The binding site on this bacterial 4-vinyl reductase (4VR) domain-containing protein mixes aliphatic and aromatic side chains with charged and polar groups. The chemical problem was to cover such a surface with a 64-residue minibinder without stranding polar groups away from water. All structures and binding outcomes here were computed rather than measured.

Target sequence: MSLKRDFSLDNETFRHYLNDHAVVMHSHHYLALITKLAEDLGDIGGPQLLRDIVEESMLPIFNDYIEKNGLTTPLQKINVGKEYYSVYGLGKIKIGGTEAGGEACLVRSHIDEGWIRKWGPYSKPINHFTCGFVAAMFSAAFGKPAKSYIVTETEGMAVNGNEGTFSVTLT

Starting binder: DDDDDDDEDEAEEALEKLMEALLNRTNPEALIAFIEKYFDGEDFDFVNIAVRLLKAIAERMGLI

This is the structural model for those sequences.
């Protein structure tokens, strides 16, 4: 099941679009730096802020695709976010579950690899961006508002280089 | 095209300096000006995620 990939360039502004939403090419440094900022500000809730902002940003994009393409099954809907993750160059993610929650496994990770390259391994999971992304995938798949799912990174690729794992729970 | 040497280093350095300013809780007017100048709020864009994070942090710190 393949995501429709309507890439365009606006010749007036030189913005790139994917399925009518603006995108920009960036290095893994930018997302690693954003992640570092959030992690370093744990005392004021930086990780939660990052998760929330990512979820809020992604949920409308997933819902727009689902609606415009008439997707009807949870399997079709969850696959939207999986394909967007790859098309954005964020990595390779496996995901599954039901309305009650599920799991995700991150086989390749732009963010974790950028973190490791810049700062080396870390003492705990750091991929808050993907936590928010996965929460949006589940909310879109099951027709729920943002913050319906808690996503926890249960094993972090930045910790030991192994595949990252995520647990998804309905609130 | 091949800007990963100079331009990428300059952008990374600017972000690191902004992170240091936020962590030291200094110069909130510069932070507000940066947010207002570069915020594009309507579409998905990883740059917009960074700008929104910076704004949310500034609010929690009481800078805005």
């Amino acid at each position: 099941m393949s995501l429709k990939r309507d890439f365009s360039l606006d010749n007036e502004t030189f913005r790139h679009y994917l399925n009518d939403h603006a995108v920009v090419m960036h290095s893994h440094h930018y997302l690693a730096l954003i992640t570092k900022l959030a992690e370093d500000l744990g005392d004021i809730g930086g990780p939660q802020l990052l998760r929330d902002i990512v979820e809020e940003s992604m949920l409308p994009i997933f819902n727009d695709y689902i609606e415009k393409n008439g997707l009807t099954t949870p399997l079709q809907k969850i696959n939207v976010g999986k394909e967007y993750y790859s098309v954005y160059g964020l990595g390779k993610i496996k995901i599954g579950g039901t309305e009650a929650g599920g799991e995700a496994c991150l086989v390749r990770s732009h963010i974790d690899e950028g973190w490791i390259r810049k700062w080396g391994p870390y003492s705990k999971p750091i991929n808050h961006f993907t936590c928010g992304f996965v929460a949006a995938m589940f909310s879109a798949a099951f027709g729920k508002p943002a913050k319906s799912y808690i996503v926890t990174e249960t094993e972090g690729m930045a910790v030991n280089g192994n595949e990252g794992t995520f647990s998804v729970t309905l609130t | 095209d091949d800007d990963d040497d100079d331009d990428e280093d300059e952008a990374e350095e600017a972000l690191e300096k902004l992170m240091e300013a936020l962590l030291n809780r200094t110069n909130p007017e510069a932070l507000i000006a940066f947010i207002e100048k570069y915020f594009d709020g309507e579409d998905f864009d990883f740059v917009n995620i960074a700008v929104r994070l910076l704004k949310a942090i500034a609010e929690r710190m009481g800078l805005i």

Each step was compared with the parent, the best design up to that point. Residues belong to the binder unless marked as the target's.

## Step 1: F46L

F46L replaced an aromatic residue in helix 3. The starting design had no reliable docked position, so its residues had no assignable contacts. The variant was predicted to bind about as well. It too lacked a dependable pose, and the parent was kept.

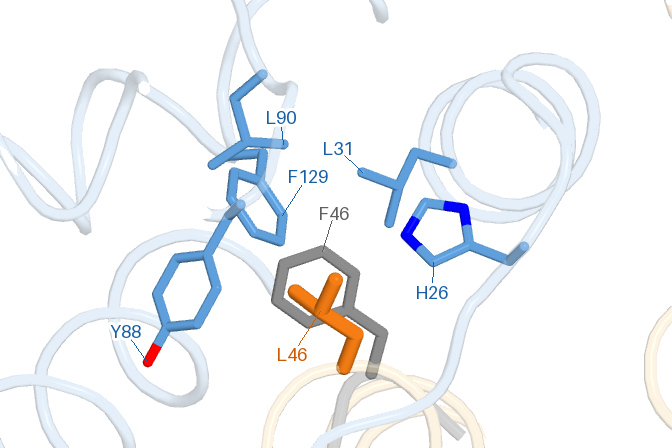
F46L near target Y88 and F129, with the old side chain gray, the new one orange and target residues blue. Here and below, any dashes link polar atoms that lie close in one sampled model; the text follows the consensus of the predictions, so the two can differ.

## Step 2: D40N/F46L/R52W/L53A

D40N/F46L/R52W/L53A altered a loop residue and three helix 3 positions, none with known contacts. The combination was computed to be unfavorable. No clear binding mode emerged to explain why.

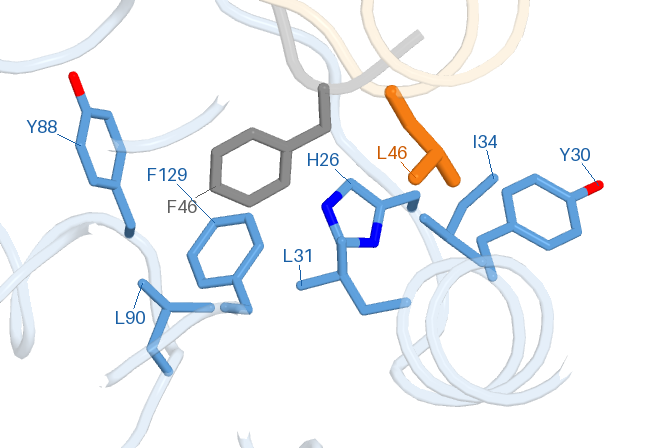
F46L with target L31, Y88 and F129.

## Step 3: E8L/A11E/E12G/I57R

E8L/A11E/E12G/I57R modified helices 1 and 3 of the still unplaced binder. This variant was predicted to bind worse. Its placement remained uncertain, though glycine may have destabilized helix 1.

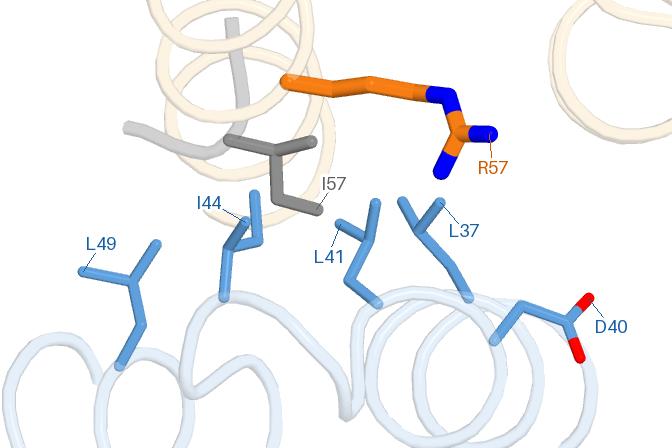
I57R with target L37, L41 and I44.

## Step 4: R60M/M61K

R60M/M61K reversed the order of a charged and a nonpolar residue late in helix 3, where contacts were undefined. The exchange was computed to be unfavorable. Without a trustworthy pose, the cause stayed unknown.

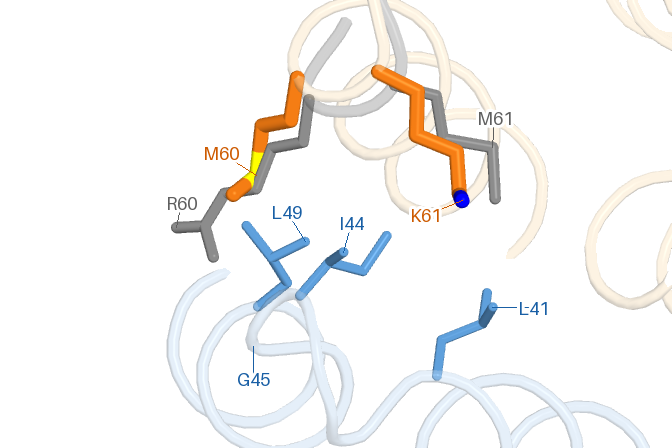
R60M/M61K with target L41, I44, G45 and L49.

## Step 5: L22A/L54K

L22A/L54K removed leucines from helices 1 and 3, neither with an established target partner. The result was predicted to bind worse. Docking was again unresolved, and the loss of nonpolar bulk may have loosened the binder's own fold.

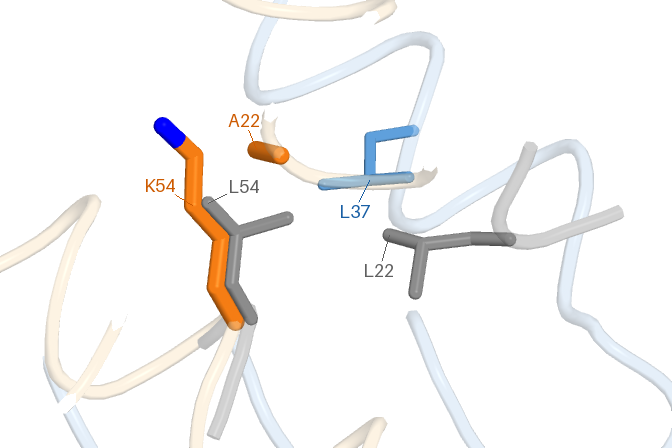
L54K and L22A with target L37.

## Step 6: L15F/L23A/G41L/L53F

L15F/L23A/G41L/L53F introduced two phenylalanines, shortened a leucine and replaced a loop glycine, all at positions without defined contacts. The variant was predicted to bind better and became the parent.

A defined pose now appeared. F15 lay against target Y30, L33 and I34, while F53 nestled among target I34, L37, A38, G46, L49 and L50. A23 met target D40, and L41 grazed target R15. The rings plausibly anchored helices 1 and 3 on the nonpolar surface, although no change was tested alone.

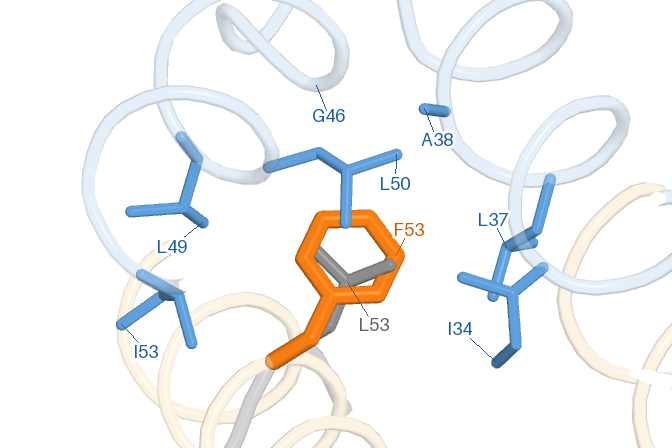
L53F with target I34, L37, A38, L49 and L50.

## Step 7: F15V/D45I/F53M/I57W

F15V/D45I/F53M/I57W replaced both new rings, along with D45, which touched target V23, and I57, which rested on target L41 and I44. The set was computed to be unfavorable. The binder lost its defined placement, perhaps because valine and methionine filled the aromatic sites poorly or tryptophan crowded its neighbors.

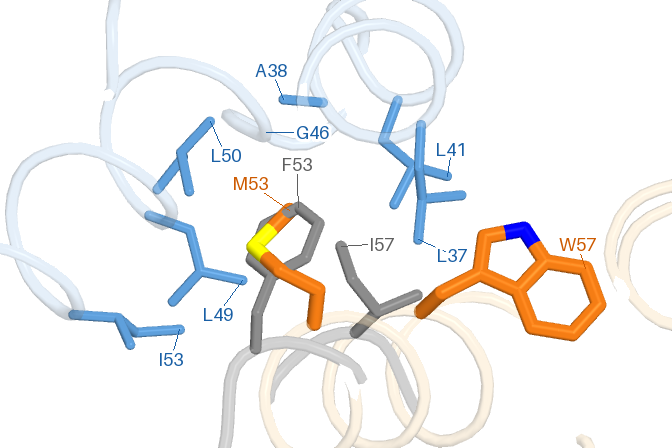
F53M and I57W with target L37, L41, L49 and L50.

## Step 8: F15H/L22R

F15H/L22R put polar side chains where F15 covered target Y30, L33 and I34 and L22 met target L37. This design was predicted to bind far worse. No reliable pose survived, consistent with the cost of burying polar groups against a hydrophobic helix face.

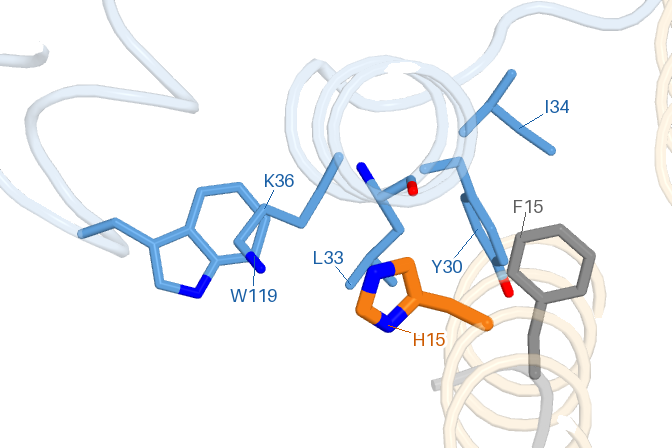
F15H, overlaid on the parent's pose, with target Y30, L33 and I34.

## Step 9: F46L/V47L/A50I

F46L/V47L/A50I reshaped the start of helix 3. F46 had contacted target H26, Y88, L90 and F129, V47 target V24, and A50 target I34. The changes were computed to be favorable and were carried forward.

I50 reached target L31 as well as I34, whereas L46 kept only target Y88 and L47 had no persistent partner. F44 gained target A22, D45 moved from target V23 to I61, and M61 left target I44. Isoleucine may have filled space left by alanine, with the smaller L46 letting the helix settle.

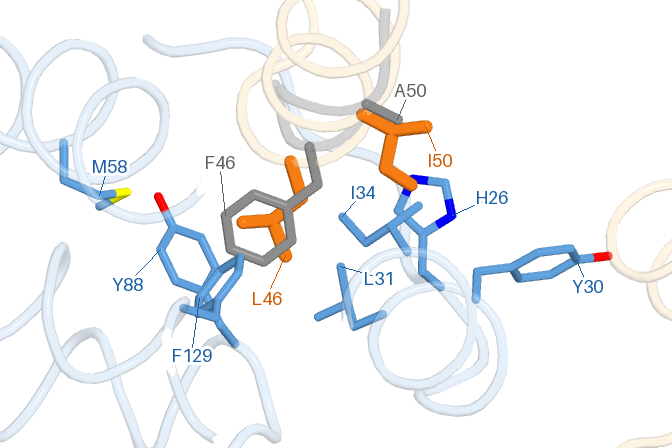
F46L and A50I with target L31, I34, Y88 and F129.

## Step 10: L22M/R25E/R52L

L22M/R25E/R52L altered the residue against target L37 and removed two arginines. R25 had formed a salt bridge with target D43. R52 had touched target I53, paired with target E56 and hydrogen-bonded to target S57. The variant was predicted to bind far worse. Its pose became indeterminate, probably reflecting the lost ion pairs and an acid placed near target D43.

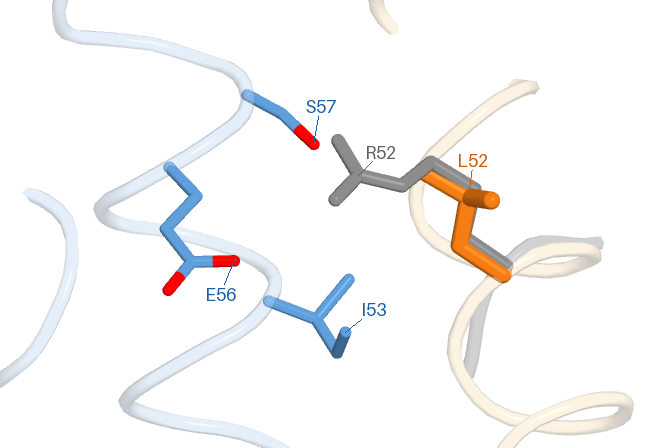
R52L with target I53, E56 and S57.

## Step 11: D3L/I57L

D3L/I57L changed an N-terminal aspartate with no stable contact and an isoleucine lying on target L41 and L49. The pair was predicted to bind better and formed the next parent.

L57 added target L37 to those partners, while L3 made no lasting contact at this stage. M61 traded target L41 for I44, and F44 left target A22. Leucine's shape and higher helix propensity may have suited position 57, but its effect was not isolated.

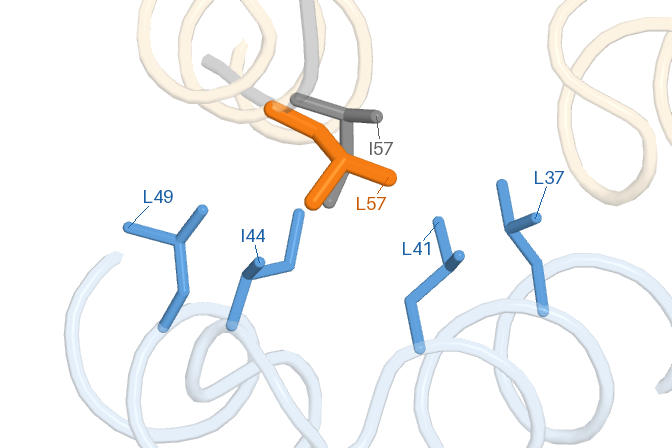
I57L with target L37, L41, I44 and L49.

## Step 12: L22V

L22V shortened the helix 1 side chain touching target L37. This single change was computed to be favorable and was retained. V22 kept that contact, M61 regained target L41, and R60 stopped packing against target I44. The smaller side chain may have eased the fit between helices, though the contacts did not clearly explain the gain.

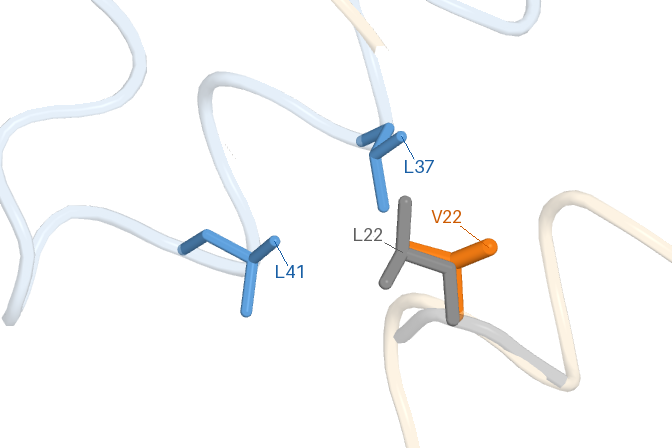
L22V with target L37 and L41.

## Step 13: F15M/D45L/R60D

F15M/D45L/R60D replaced the ring on target Y30, L33 and I34 and two hydrogen-bonding residues. D45 had bonded to target Y88 and, backbone to backbone, to target A22, while also touching target I61. R60 had bonded to the backbone of target I44 and G45 and lain against target L49. The combination was computed to be strongly unfavorable.

M15 no longer reached target I34. L45 contacted target M58, I61 and Y88 without hydrogen bonds, and D60 only brushed target I44 and L49. New packing by M19 and R52 apparently could not offset the missing bonds and the contacts lost by L46, I49 and I50.

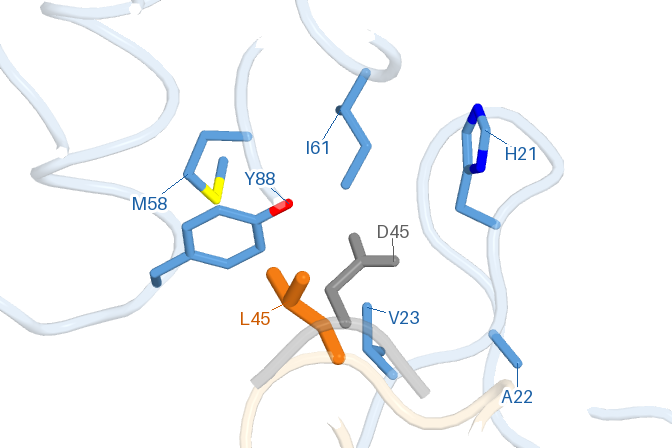
D45L with target A22, M58, I61 and Y88.

## Step 14: E8V/E12K/E16D

E8V/E12K/E16D altered three helix 1 glutamates. E8 had skimmed target H26, E12 had rested on target H29 and Y30, and E16 had touched target L33 and formed a salt bridge with target K118. The design was predicted to bind far worse.

The pose shifted. V8 met target H16 and H26, K12 met target H26 and H29, and D16 hydrogen-bonded to target H29, while D45 lost target I61 and Y88. Aspartate was perhaps too short to hold target K118, and K12 may have been repelled by it.

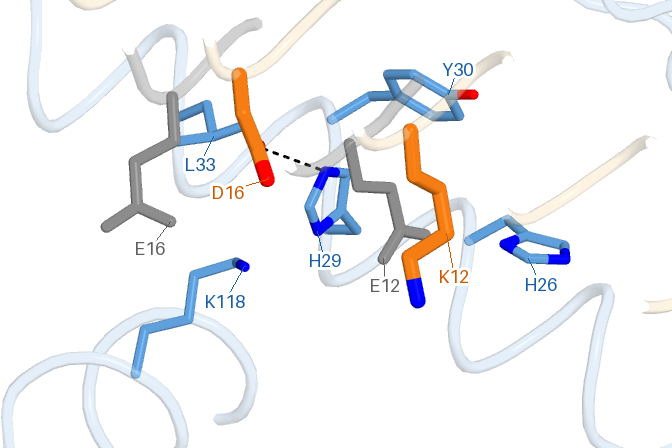
E12K and E16D with target H26, H29, Y30 and K118.

## Step 15: A56E

A56E enlarged a helix 3 alanine that sat against target L49. The change was computed to be unfavorable. E56 kept the contact, and R52, F53 and L57 even gained packing. The likely cost was an unpaired carboxylate beside a nonpolar side chain.

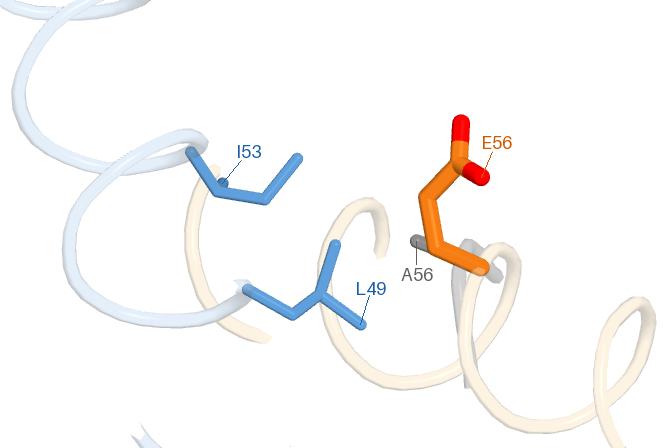
A56E with target L49 and I53.

## Step 16: R25D

R25D reversed the charge of the loop residue paired with target D43. On its own, it was predicted to make the design bind far worse. D25 found no stable partner, and M61 lost target L41 and I44, although D45 gained target V23. Replacing attraction with repulsion probably accounted for this, and may also have contributed in step 10.

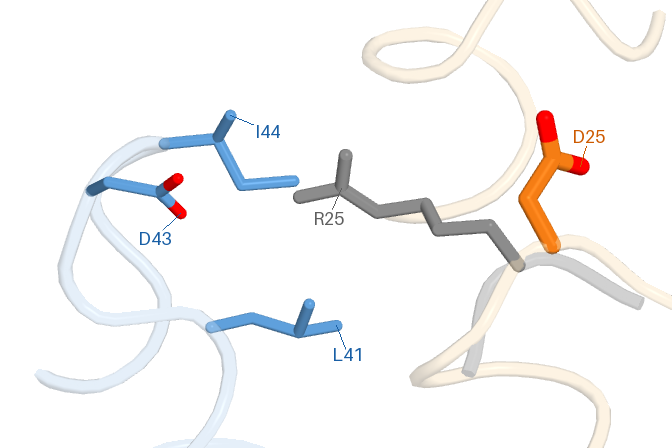
R25D with target L41, D43 and I44.

## Step 17: E12Q/M19V/D43G/F44D

E12Q/M19V/D43G/F44D modified helix 1 and the loop before helix 3. E12 had contacted target H29 and Y30, and M19 had lightly touched target L33, I34 and L37. D43 had shared a backbone hydrogen bond with target A22, and F44 had lain on target R15. Predicted binding was essentially unchanged, so the parent stayed.

In a shifted pose, Q12 kept the same partners, V19 met target L37, D44 met target L18, and G43 lost steady contact. These positions seemed tolerant, although gains and losses may have cancelled.

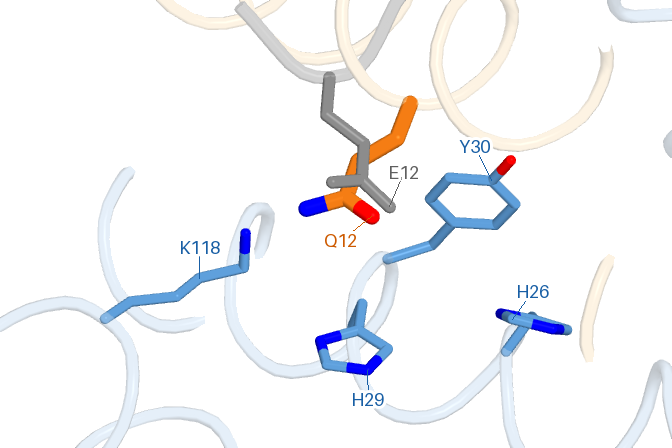
E12Q with target H29, Y30 and K118.

## Step 18: E8N/R25E/L46F/L54I

E8N/R25E/L46F/L54I changed the partner of target D43, the leucine on target Y88, and two marginal contacts, E8 with target H26 and L54 with target L37. The set was computed to be highly unfavorable. The binder could no longer be placed reliably. Given step 16, the acid at position 25 was the leading suspect.

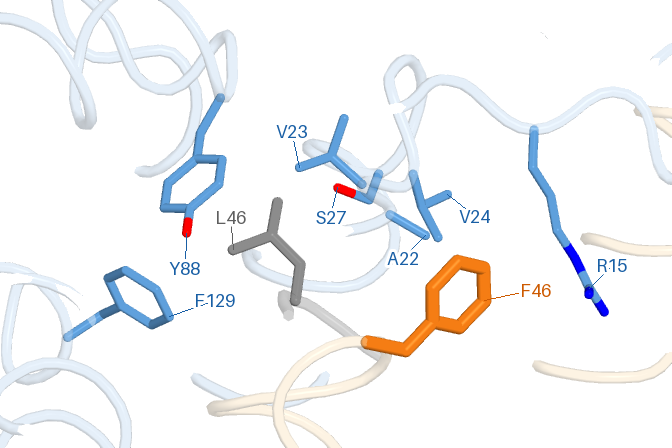
L46F, overlaid on the parent's pose, with target V24, Y88 and F129.

## Step 19: E12V/D43E/L46F/R52L

E12V/D43E/L46F/R52L replaced E12 on target H29 and Y30, D43 on target A22, L46 on target Y88, and R52, which hydrogen-bonded to target S57. This variant was predicted to bind worse.

V12 kept its partners, E43 turned to target R15, L52 met target I53, and F46 spread over target L31, Y88, L90 and F129. However, the pose moved and D45 lost target I61 and Y88. The added packing seemingly failed to compensate for lost hydrogen bonds.

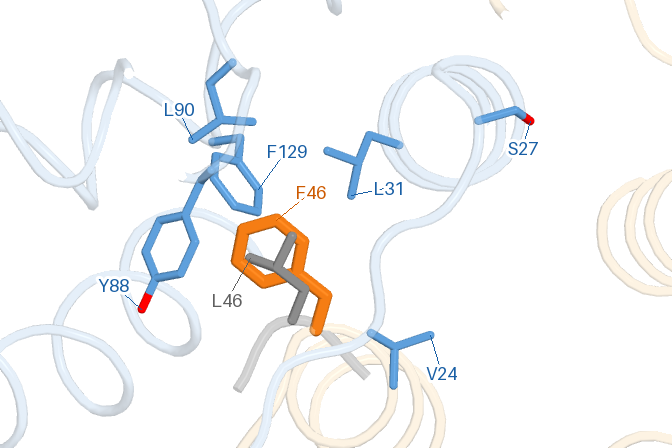
L46F with target L31, Y88, L90 and F129.

## The final design and the target's preferences

The best design came from step 12 and carried D3L/L15F/L22V/L23A/G41L/F46L/V47L/A50I/L53F/I57L. It had a confidently modelled interface and was predicted to bind far better than the start.

Final binder: DDLDDDDEDEAEEAFEKLMEAVANRTNPEALIAFIEKYFDLEDFDLLNIIVRFLKALAERMGLI

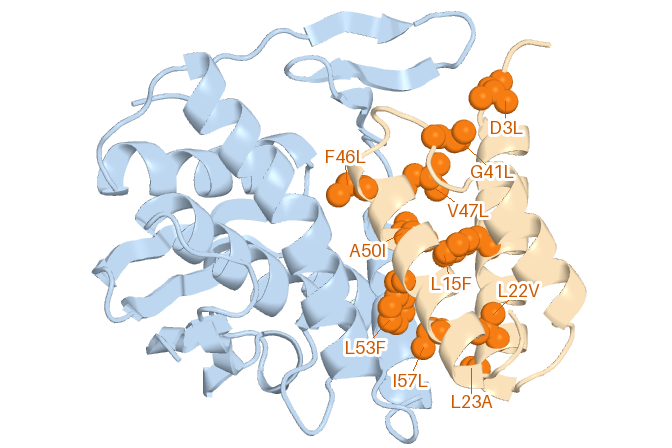
The final complex, with the target pale blue, the binder pale orange and side chains that differ from the start as orange spheres.

The predictions favored a hydrophobic center, with aromatic F15 on target Y30, L33 and I34, and aromatic F53 among target I34, A38, L49 and L50. Around these, they favored aliphatic side chains: V22 on target L37, L46 on target Y88, I50 on target L31 and I34, L57 on target L37, L41 and L49, and a small A56 beside target L49.

At the rim, they favored matched polar groups, most clearly R25 opposite target D43. Evidence from combined changes also supported E16 for target K118, D45 for target Y88, R52 for target S57, and R60 for the backbone of target I44 and G45. The predictions argued against acids at positions 25 and 56, polar residues on the hydrophobic face, and trading hydrogen bonds for extra nonpolar contact.